# Reshaping a minibinder against bacterial ApaG

The target is ApaG, a bacterial protein annotated as a Co2+/Mg2+ efflux protein. The site is a surface of strands bordered by loops and short helical stretches. The binder has 65 residues, arranged as two helices and a C-terminal tail.

Target sequence: METGHSDTVTDGIRVRVAAQYLADQSDPDRNEYQYVYRVILTNEGTRPAKLLSRHWVIRDAHNETREVRGPGVVGEQPELVPGASFEYMSRCPLRTEWGTMEGSYRFVRPDGTFFDASIGRFFLARTAAPLSALAPS

Starting binder: MTEEERKKLVRELQAVYRPLYRSASRVERLAARGPDSPETRRAIRTLKKLIKIFEKLLAKMPPFQ

Modelled complex:
């Protein structure tokens, strides 16, 4: 069974994510389930990389899939020099009590080559891991 | 919302998240020793206040970032 967090490394870029249910922002009687997720991106490699875009694949409890693509994250396209981290938070509304998220971030190296850093699949559930699963950087 | 408003919101969320994380960690430690102690109950009240502030800010963020 997947957990409410994930930790993956692709080409030296580490993607850590943790999710939490937001009870005060949800209304189960109206099938409105809100989740926060926190992402920490760390460049553990030896070369810089710039985040260009994101791709999310969201699956709900009815096994229905939604895909979201967009430039950057939270209005940023951070460049991660070796050792640098970038963190942000966002939310995922679901129409079902639980679901999953996964995906990738597209990065570019200074020489113009691209790669996709994987976002490992994690659960969105009312009993998911607490936010303390990822310490602030 | 504008890009500048989004960047400001991101900074505000990050600024609240640090004390929220510390408060949650403190509740975990206190509850492990005495889940019904006055110290644990006070820590839980503080955590609930921080969660409300955090959730109000987060509700302004566009989803799926």
């Amino acid at each position: 069974m997947e957990t409410g967090h994930s930790d993956t490394v692709t080409d030296g870029i580490r993607v850590r994510v943790a999710a939490q249910y937001l009870a005060d922002q949800s209304d189960p009687d109206r099938n409105e389930y809100q989740y926060v997720y926190r992402v920490i991106l760390t460049n553990e490699g030896t070369r810089p990389a710039k985040l260009l875009s994101r791709h999310w694949v969201i699956r709900d409890a009815h096994n229905e899939t939604r895909e979201v693509r967009g430039p950057g994250v939270v209005g940023e396209q951070p460049e991660l020099v070796p050792g640098a981290s970038f963190e942000y938070m966002s939310r995922c509304p679901l129409r079902t009590e639980w679901g999953t998220m996964e995906g990738s971030y597209r990065f570019v190296r200074p020489d113009g080559t691209f790669f996709d850093a994987s976002i490992g699949r994690f659960f969105l559930a009312r009993t998911a891991a607490p936010l303390s699963a990822l310490a602030p950087s | 919302m504008t890009e500048e408003e989004r960047k400001k919101l991101v900074r505000e969320l990050q600024a609240v998240y640090r004390p929220l994380y510390r408060s949650a960690s403190r509740v975990e430690r206190l509850a492990a020793r005495g889940p019904d102690s006055p110290e644990t109950r006070r820590a839980i009240r503080t955590l609930k206040k921080l969660i409300k502030i955090f959730e109000k800010l987060l509700a302004k963020m566009p989803p799926f970032q």

The site includes the target's strand residues V36 to R38 and E87 to P93, its V73 to E76 loop, and its L131 to S137 segment. All structures are computed, and each effect comes from comparing predicted interfaces, with nothing measured. Every trial modifies the baseline, meaning the best design so far.

## 1. S25K

Is binding impaired by S25K, in the binder's first helix?

Not at all; predicted binding improves, and the change joins the baseline. S25 has no consistent contact with the target, while the longer lysine just grazes target S132. So faint a contact hardly explains the gain, though lysine's greater preference for helices may contribute.

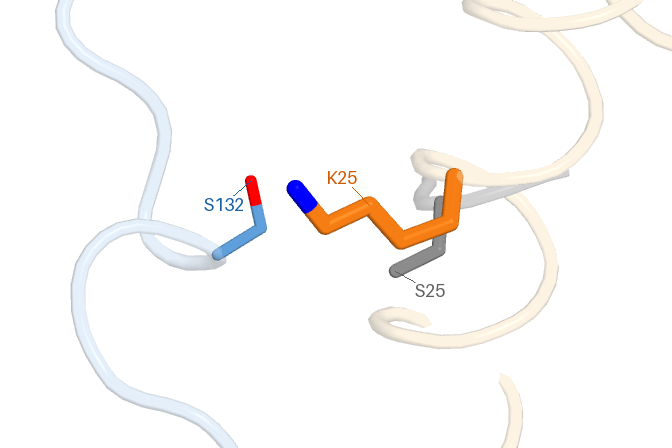
S25K beside target S132, with the old side chain in gray, the new one in orange and the target's residues in blue. The close-ups each come from a single predicted structure, whose polar contacts are dashed; the discussion ignores those that don't recur across predictions.

## 2. F64V

Is it true that F64V, in the tail, would impair recognition of the target?

True, modelled recognition suffers, so F64 stays. Its ring lies against target I58, R66, V68, C92 and P93. Valine keeps the backbone hydrogen bonds and meets target W56, but loses R66 and P93. The small branched side chain probably covers this largely nonpolar patch less fully.

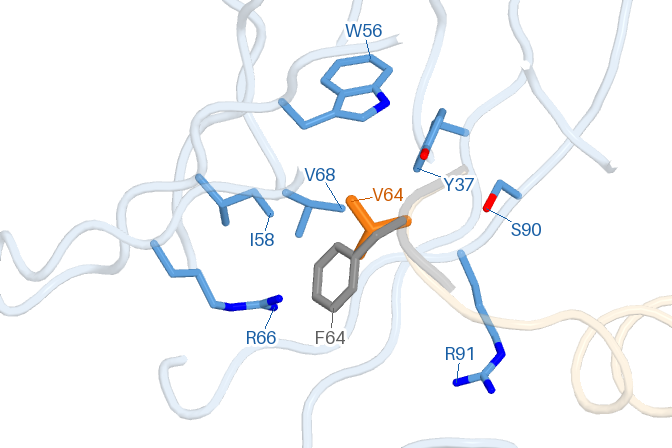
F64V among target W56, I58, R66, V68 and R91.

## 3. E55A

Can E55A, in the second helix, be regarded as beneficial?

No, it makes little predicted difference and is not kept. E55 rests on target L22 and Q25 and hydrogen bonds to the backbone of D24, close to that residue's like charge. Alanine retains only the Q25 contact. Relief from repulsion may offset the lost interactions.

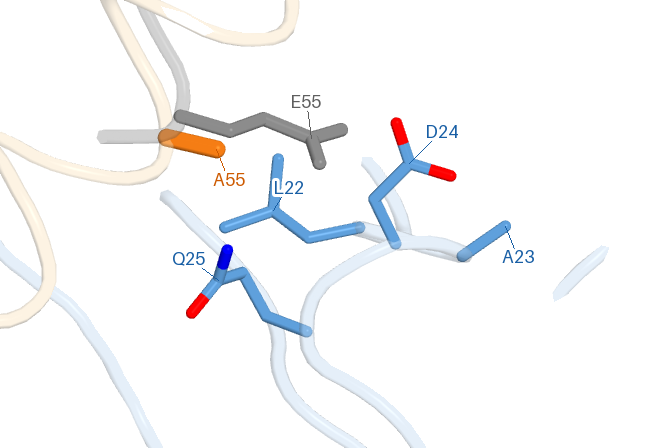
E55A beside target L22, A23, D24 and Q25.

## 4. Q65W

Does Q65W, at the tip of the tail, make the binder bind better?

No, it is predicted to bind worse, and Q65 remains. The glutamine's backbone hydrogen bonds to target Y37, W56, Y88 and S90, while its side chain bonds to the backbone of V74. The tryptophan variant cannot be placed reliably, so its contacts are unknown. Losing the amide is a plausible cause.

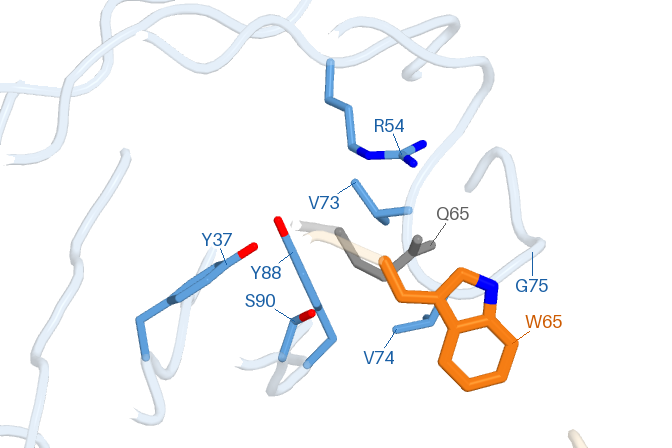
Q65W with target Y37, V74, Y88 and S90.

## 5. Y17G/F64Y

How does Y17G/F64Y, which alters the first helix and the tail, compare with the baseline?

It is expected to bind far more weakly, and neither change is kept. Y17 lies against target R38, M89, L131 and P136, and glycine has no side chain to replace it. F64Y adds a hydroxyl to a ring in mostly nonpolar surroundings. Either could hurt, but the variant has no dependable pose, and the two effects cannot be separated.

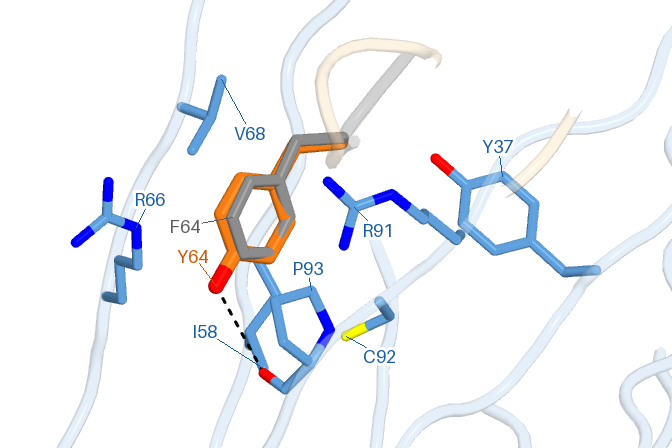
F64Y among target I58, R66, V68, C92 and P93.

## 6. V10A

Will the target be bound less tightly after V10A, in the first helix?

No, far more tightly in the prediction, and A10 enters the baseline. Both valine and alanine touch target V74. With alanine, however, binder E3 and K7 reach target G75, and K7 forms a backbone-to-backbone hydrogen bond with V74. The smaller side chain seems to let the helix settle closer to this loop.

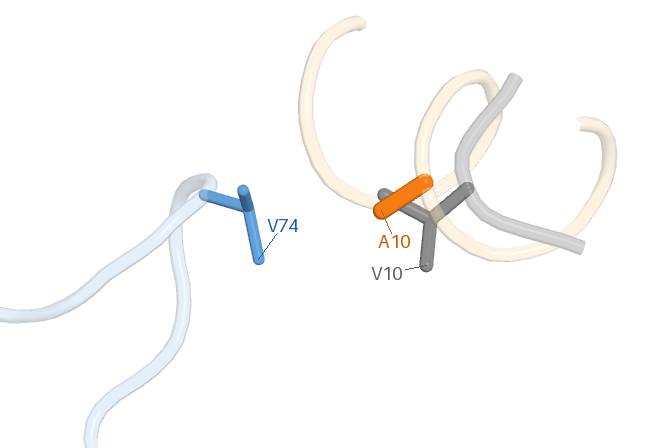
V10A beside target V74.

## 7. Q65M

Is binding impaired by Q65M?

Yes, predicted binding weakens, so the baseline stands. Methionine still touches target V74, but the terminal backbone loses its hydrogen bonds to target Y37, W56 and Y88, keeping S90 and adding R54 and V74. Methionine is close to glutamine in size, which suggests that the polar amide helps seat the end of the chain.

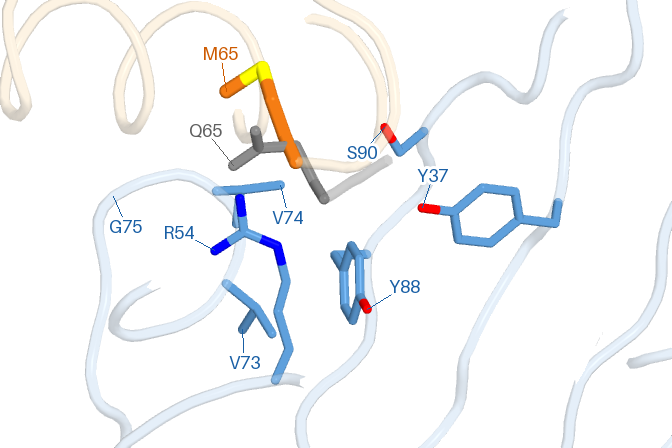
Q65M with target Y37, R54, V74, Y88 and S90.

## 8. Y17V

Is it true that Y17V would impair recognition?

True, computed recognition declines, and Y17 is retained. Tyrosine spans target R38, M89, L131 and P136 and hydrogen bonds to the backbone of L131, whereas valine reaches only M89. It is apparently too short to bridge the target's strands and C-terminal segment.

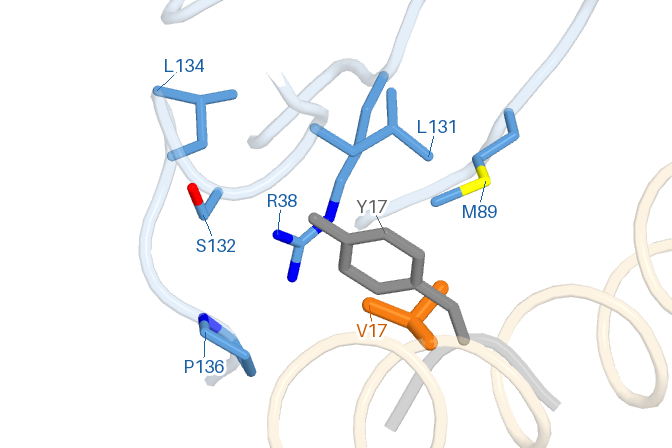
Y17V among target R38, M89, L131 and P136.

## 9. Q65Y

Can Q65Y be regarded as beneficial for engaging the target?

No, it is predicted to be strongly detrimental and is dropped. Tyrosine engages target V74 and G75, but the backbone bonds to target Y37, W56 and Y88 disappear. Binder E3, R6 and K7 also lose contacts with the V74 loop. The ring may both unseat the tail and disturb the first helix, since they share that loop.

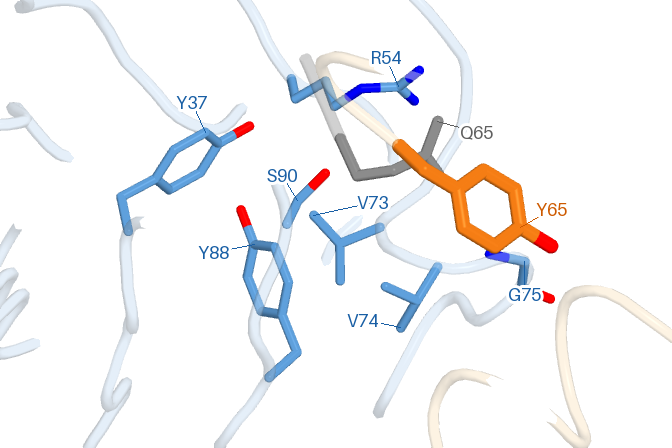
Q65Y with target Y37, V74, G75, Y88 and S90.

## 10. F64R

Does F64R make the binder bind better?

No, modelled binding is far worse, and F64 stays. The arginine variant gives no trustworthy pose from which to read contacts. A flexible, charged side chain probably suits target I58, V68 and P93 much less than the phenyl ring does, and target R66 may repel it.

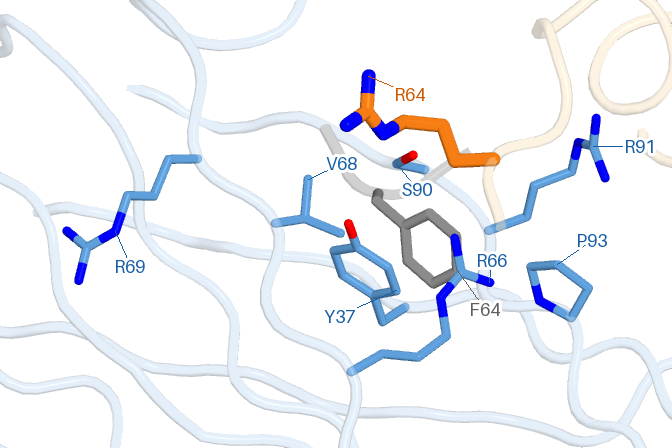
F64R laid onto the earlier design's pose, with target R66, V68, R91 and P93.

## 11. E3D/Q14N

How does E3D/Q14N, which shortens two side chains in the first helix, compare with the baseline?

It is predicted to bind more tightly, and both changes carry forward. D3 touches target G75 as E3 does. Q14 rests on target E87 and hydrogen bonds to it, while N14 bonds to that residue's backbone. Binder F54 and L58 gain contacts with target L131 and L22, respectively. The fit may be closer overall, but neither change can be credited alone.

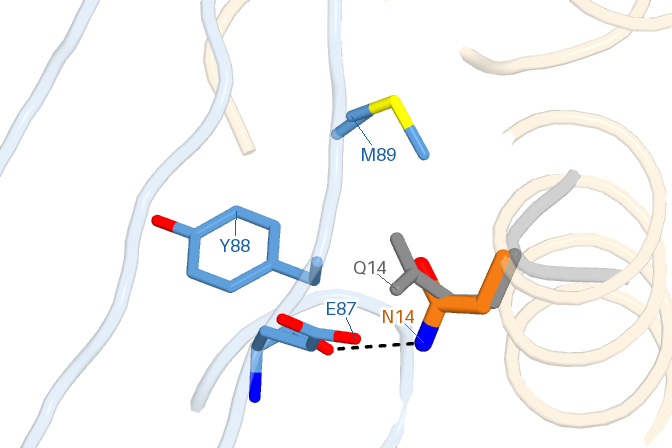
Q14N beside target E87, Y88 and M89.

## 12. L58D/Q65R

Will the target be bound less tightly after L58D/Q65R, in the second helix and tail?

Yes, far less tightly by prediction, and the pair is discarded. In the baseline, L58 lies on target L22, V36, S90 and R91. The variant adopts a different pose, with D58 forming salt bridges to target R59 and R121, and R65 merely brushing target H55. These new contacts apparently cannot replace the leucine's packing and Q65's hydrogen bonds, though each change's share is unknown.

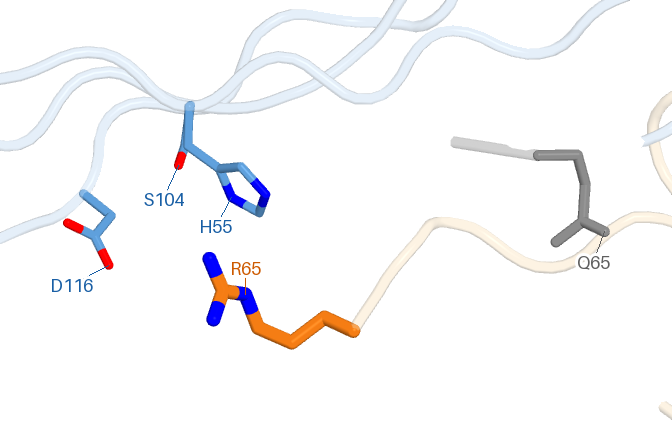
Q65R with the old binder laid onto the new pose, near target H55, S104 and D116.

## 13. F64A

Is binding impaired by F64A?

Yes, it is expected to weaken, so the baseline is unchanged. Alanine keeps backbone hydrogen bonds to target R54 and R91, but of the ring's packing partners only V68 remains. As with valine, backbone bonding appears insufficient without a large side chain to cover the patch.

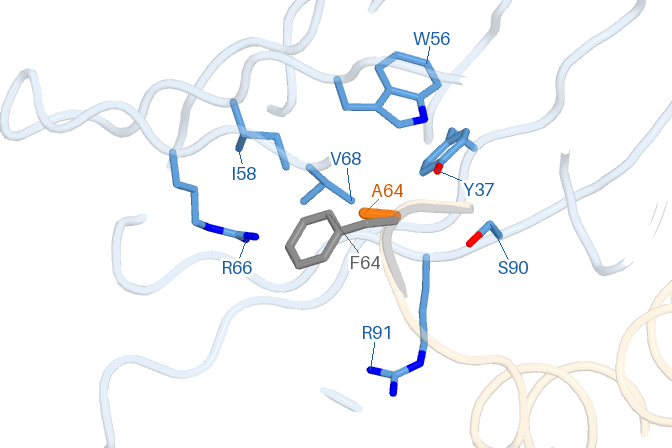
F64A among target I58, R66, V68, S90 and R91.

## 14. M61Y

Is it true that M61Y, near the base of the tail, would impair recognition?

True, predicted recognition falls sharply, and M61 stays. Tyrosine preserves the contact with target V74 and the backbone bond to R91, but no longer touches S90. Binder K7, N14 and E55 also lose hydrogen bonds to the target. A rigid ring in place of flexible methionine may shift both helices.

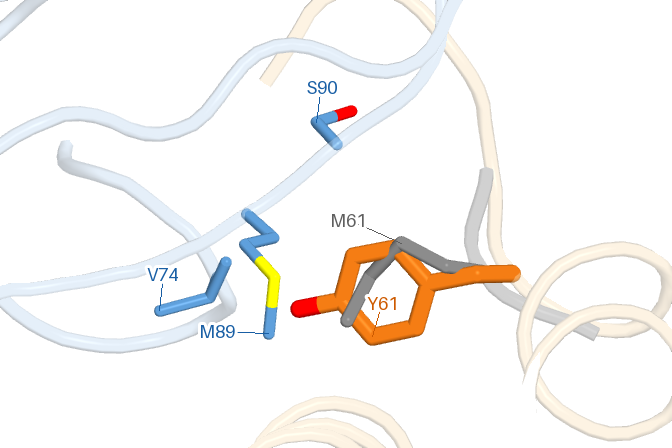
M61Y beside target V74, M89 and S90.

## 15. K56Q

Can K56Q, in the second helix, be regarded as beneficial?

No, it is inconsequential in the model and is not adopted. Lysine and glutamine each only skim target Q25, so the positive charge at this peripheral position probably contributes little.

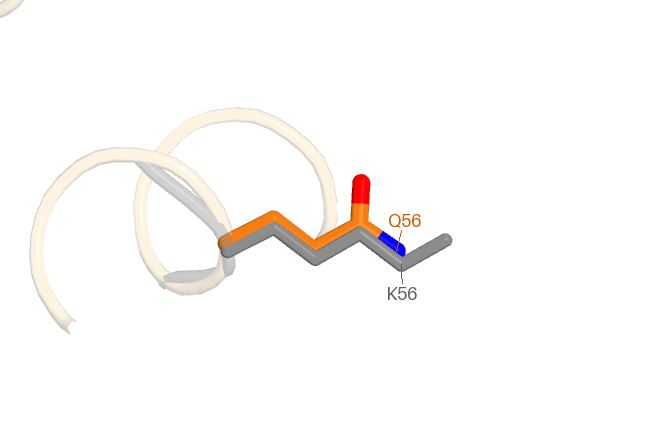
K56Q, with no target residue close enough to be drawn.

## 16. Y17F

Does Y17F make the binder bind better?

No, predicted binding stays about the same, and the baseline keeps Y17. Phenylalanine gives up the hydrogen bonds to the backbone of target L131 and S132, yet still lies against R38, M89, L131 and P136. Together with Y17V, this suggests that the ring matters more than its hydroxyl.

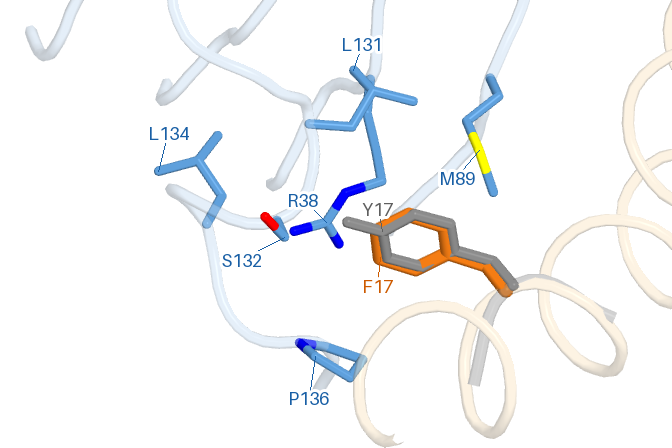
Y17F among target R38, M89, L131, S132 and P136.

## 17. N14S/R18F

How does N14S/R18F, in the first helix, compare with the baseline?

Its computed binding is weaker, and neither change is kept. S14 loses asparagine's hydrogen bond to the backbone of target E87 and only grazes M89. F18 rests on target P136, as R18 does. Binder F54, E55 and L58 also lose contacts. The missing bond may matter, but the pair does not isolate it.

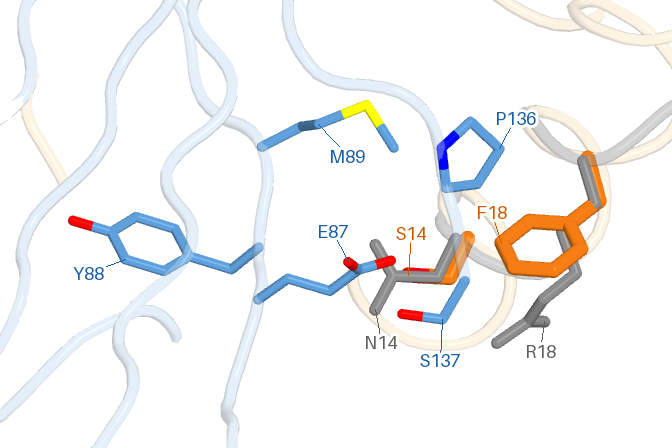
N14S/R18F with target E87, Y88, M89, P136 and S137.

## Which design comes out best?

The best is the baseline reached in trial 11, which carries E3D/V10A/Q14N/S25K. It is predicted to bind far better than the starting design, and its interface is modelled with confidence.

Final binder: MTDEERKKLARELNAVYRPLYRSAKRVERLAARGPDSPETRRAIRTLKKLIKIFEKLLAKMPPFQ

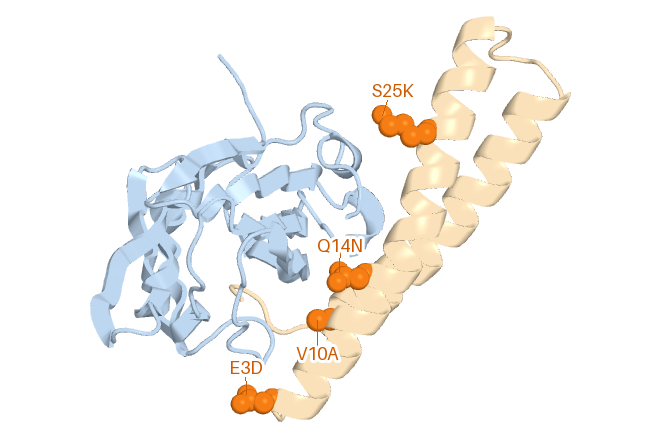
The whole final complex, with the target in pale blue, the binder in pale orange and the side chains that differ from the start as orange spheres.

## What does ApaG want from a binder?

The predictions favor a tail that hydrogen bonds to the target's strands through its backbone and carries three particular side chains. Phenylalanine at binder position 64 covers the patch around target I58, V68 and P93, where smaller or positively charged replacements fare worse. Glutamine at 65 offers an amide to the backbone of target V74 and outperforms methionine, tyrosine and tryptophan. At 61, flexible methionine is much preferred to tyrosine.

In the first helix, they favor a small residue, alanine, at position 10 against target V74, and an aromatic ring at 17 between target M89 and P136, with the hydroxyl optional. Binder D3 and N14 are supported as a pair, and K25 helps for reasons its contacts leave unclear.

In the second helix, F54 and L58 supply nonpolar contacts, although neither is tested alone, while positions 55 and 56 each tolerate losing their charge. The predictions argue chiefly against shrinking the rings at 17 and 64, replacing Q65, adding bulk at 10 or 61 beside the target's V74 loop, and putting charge against its nonpolar patches.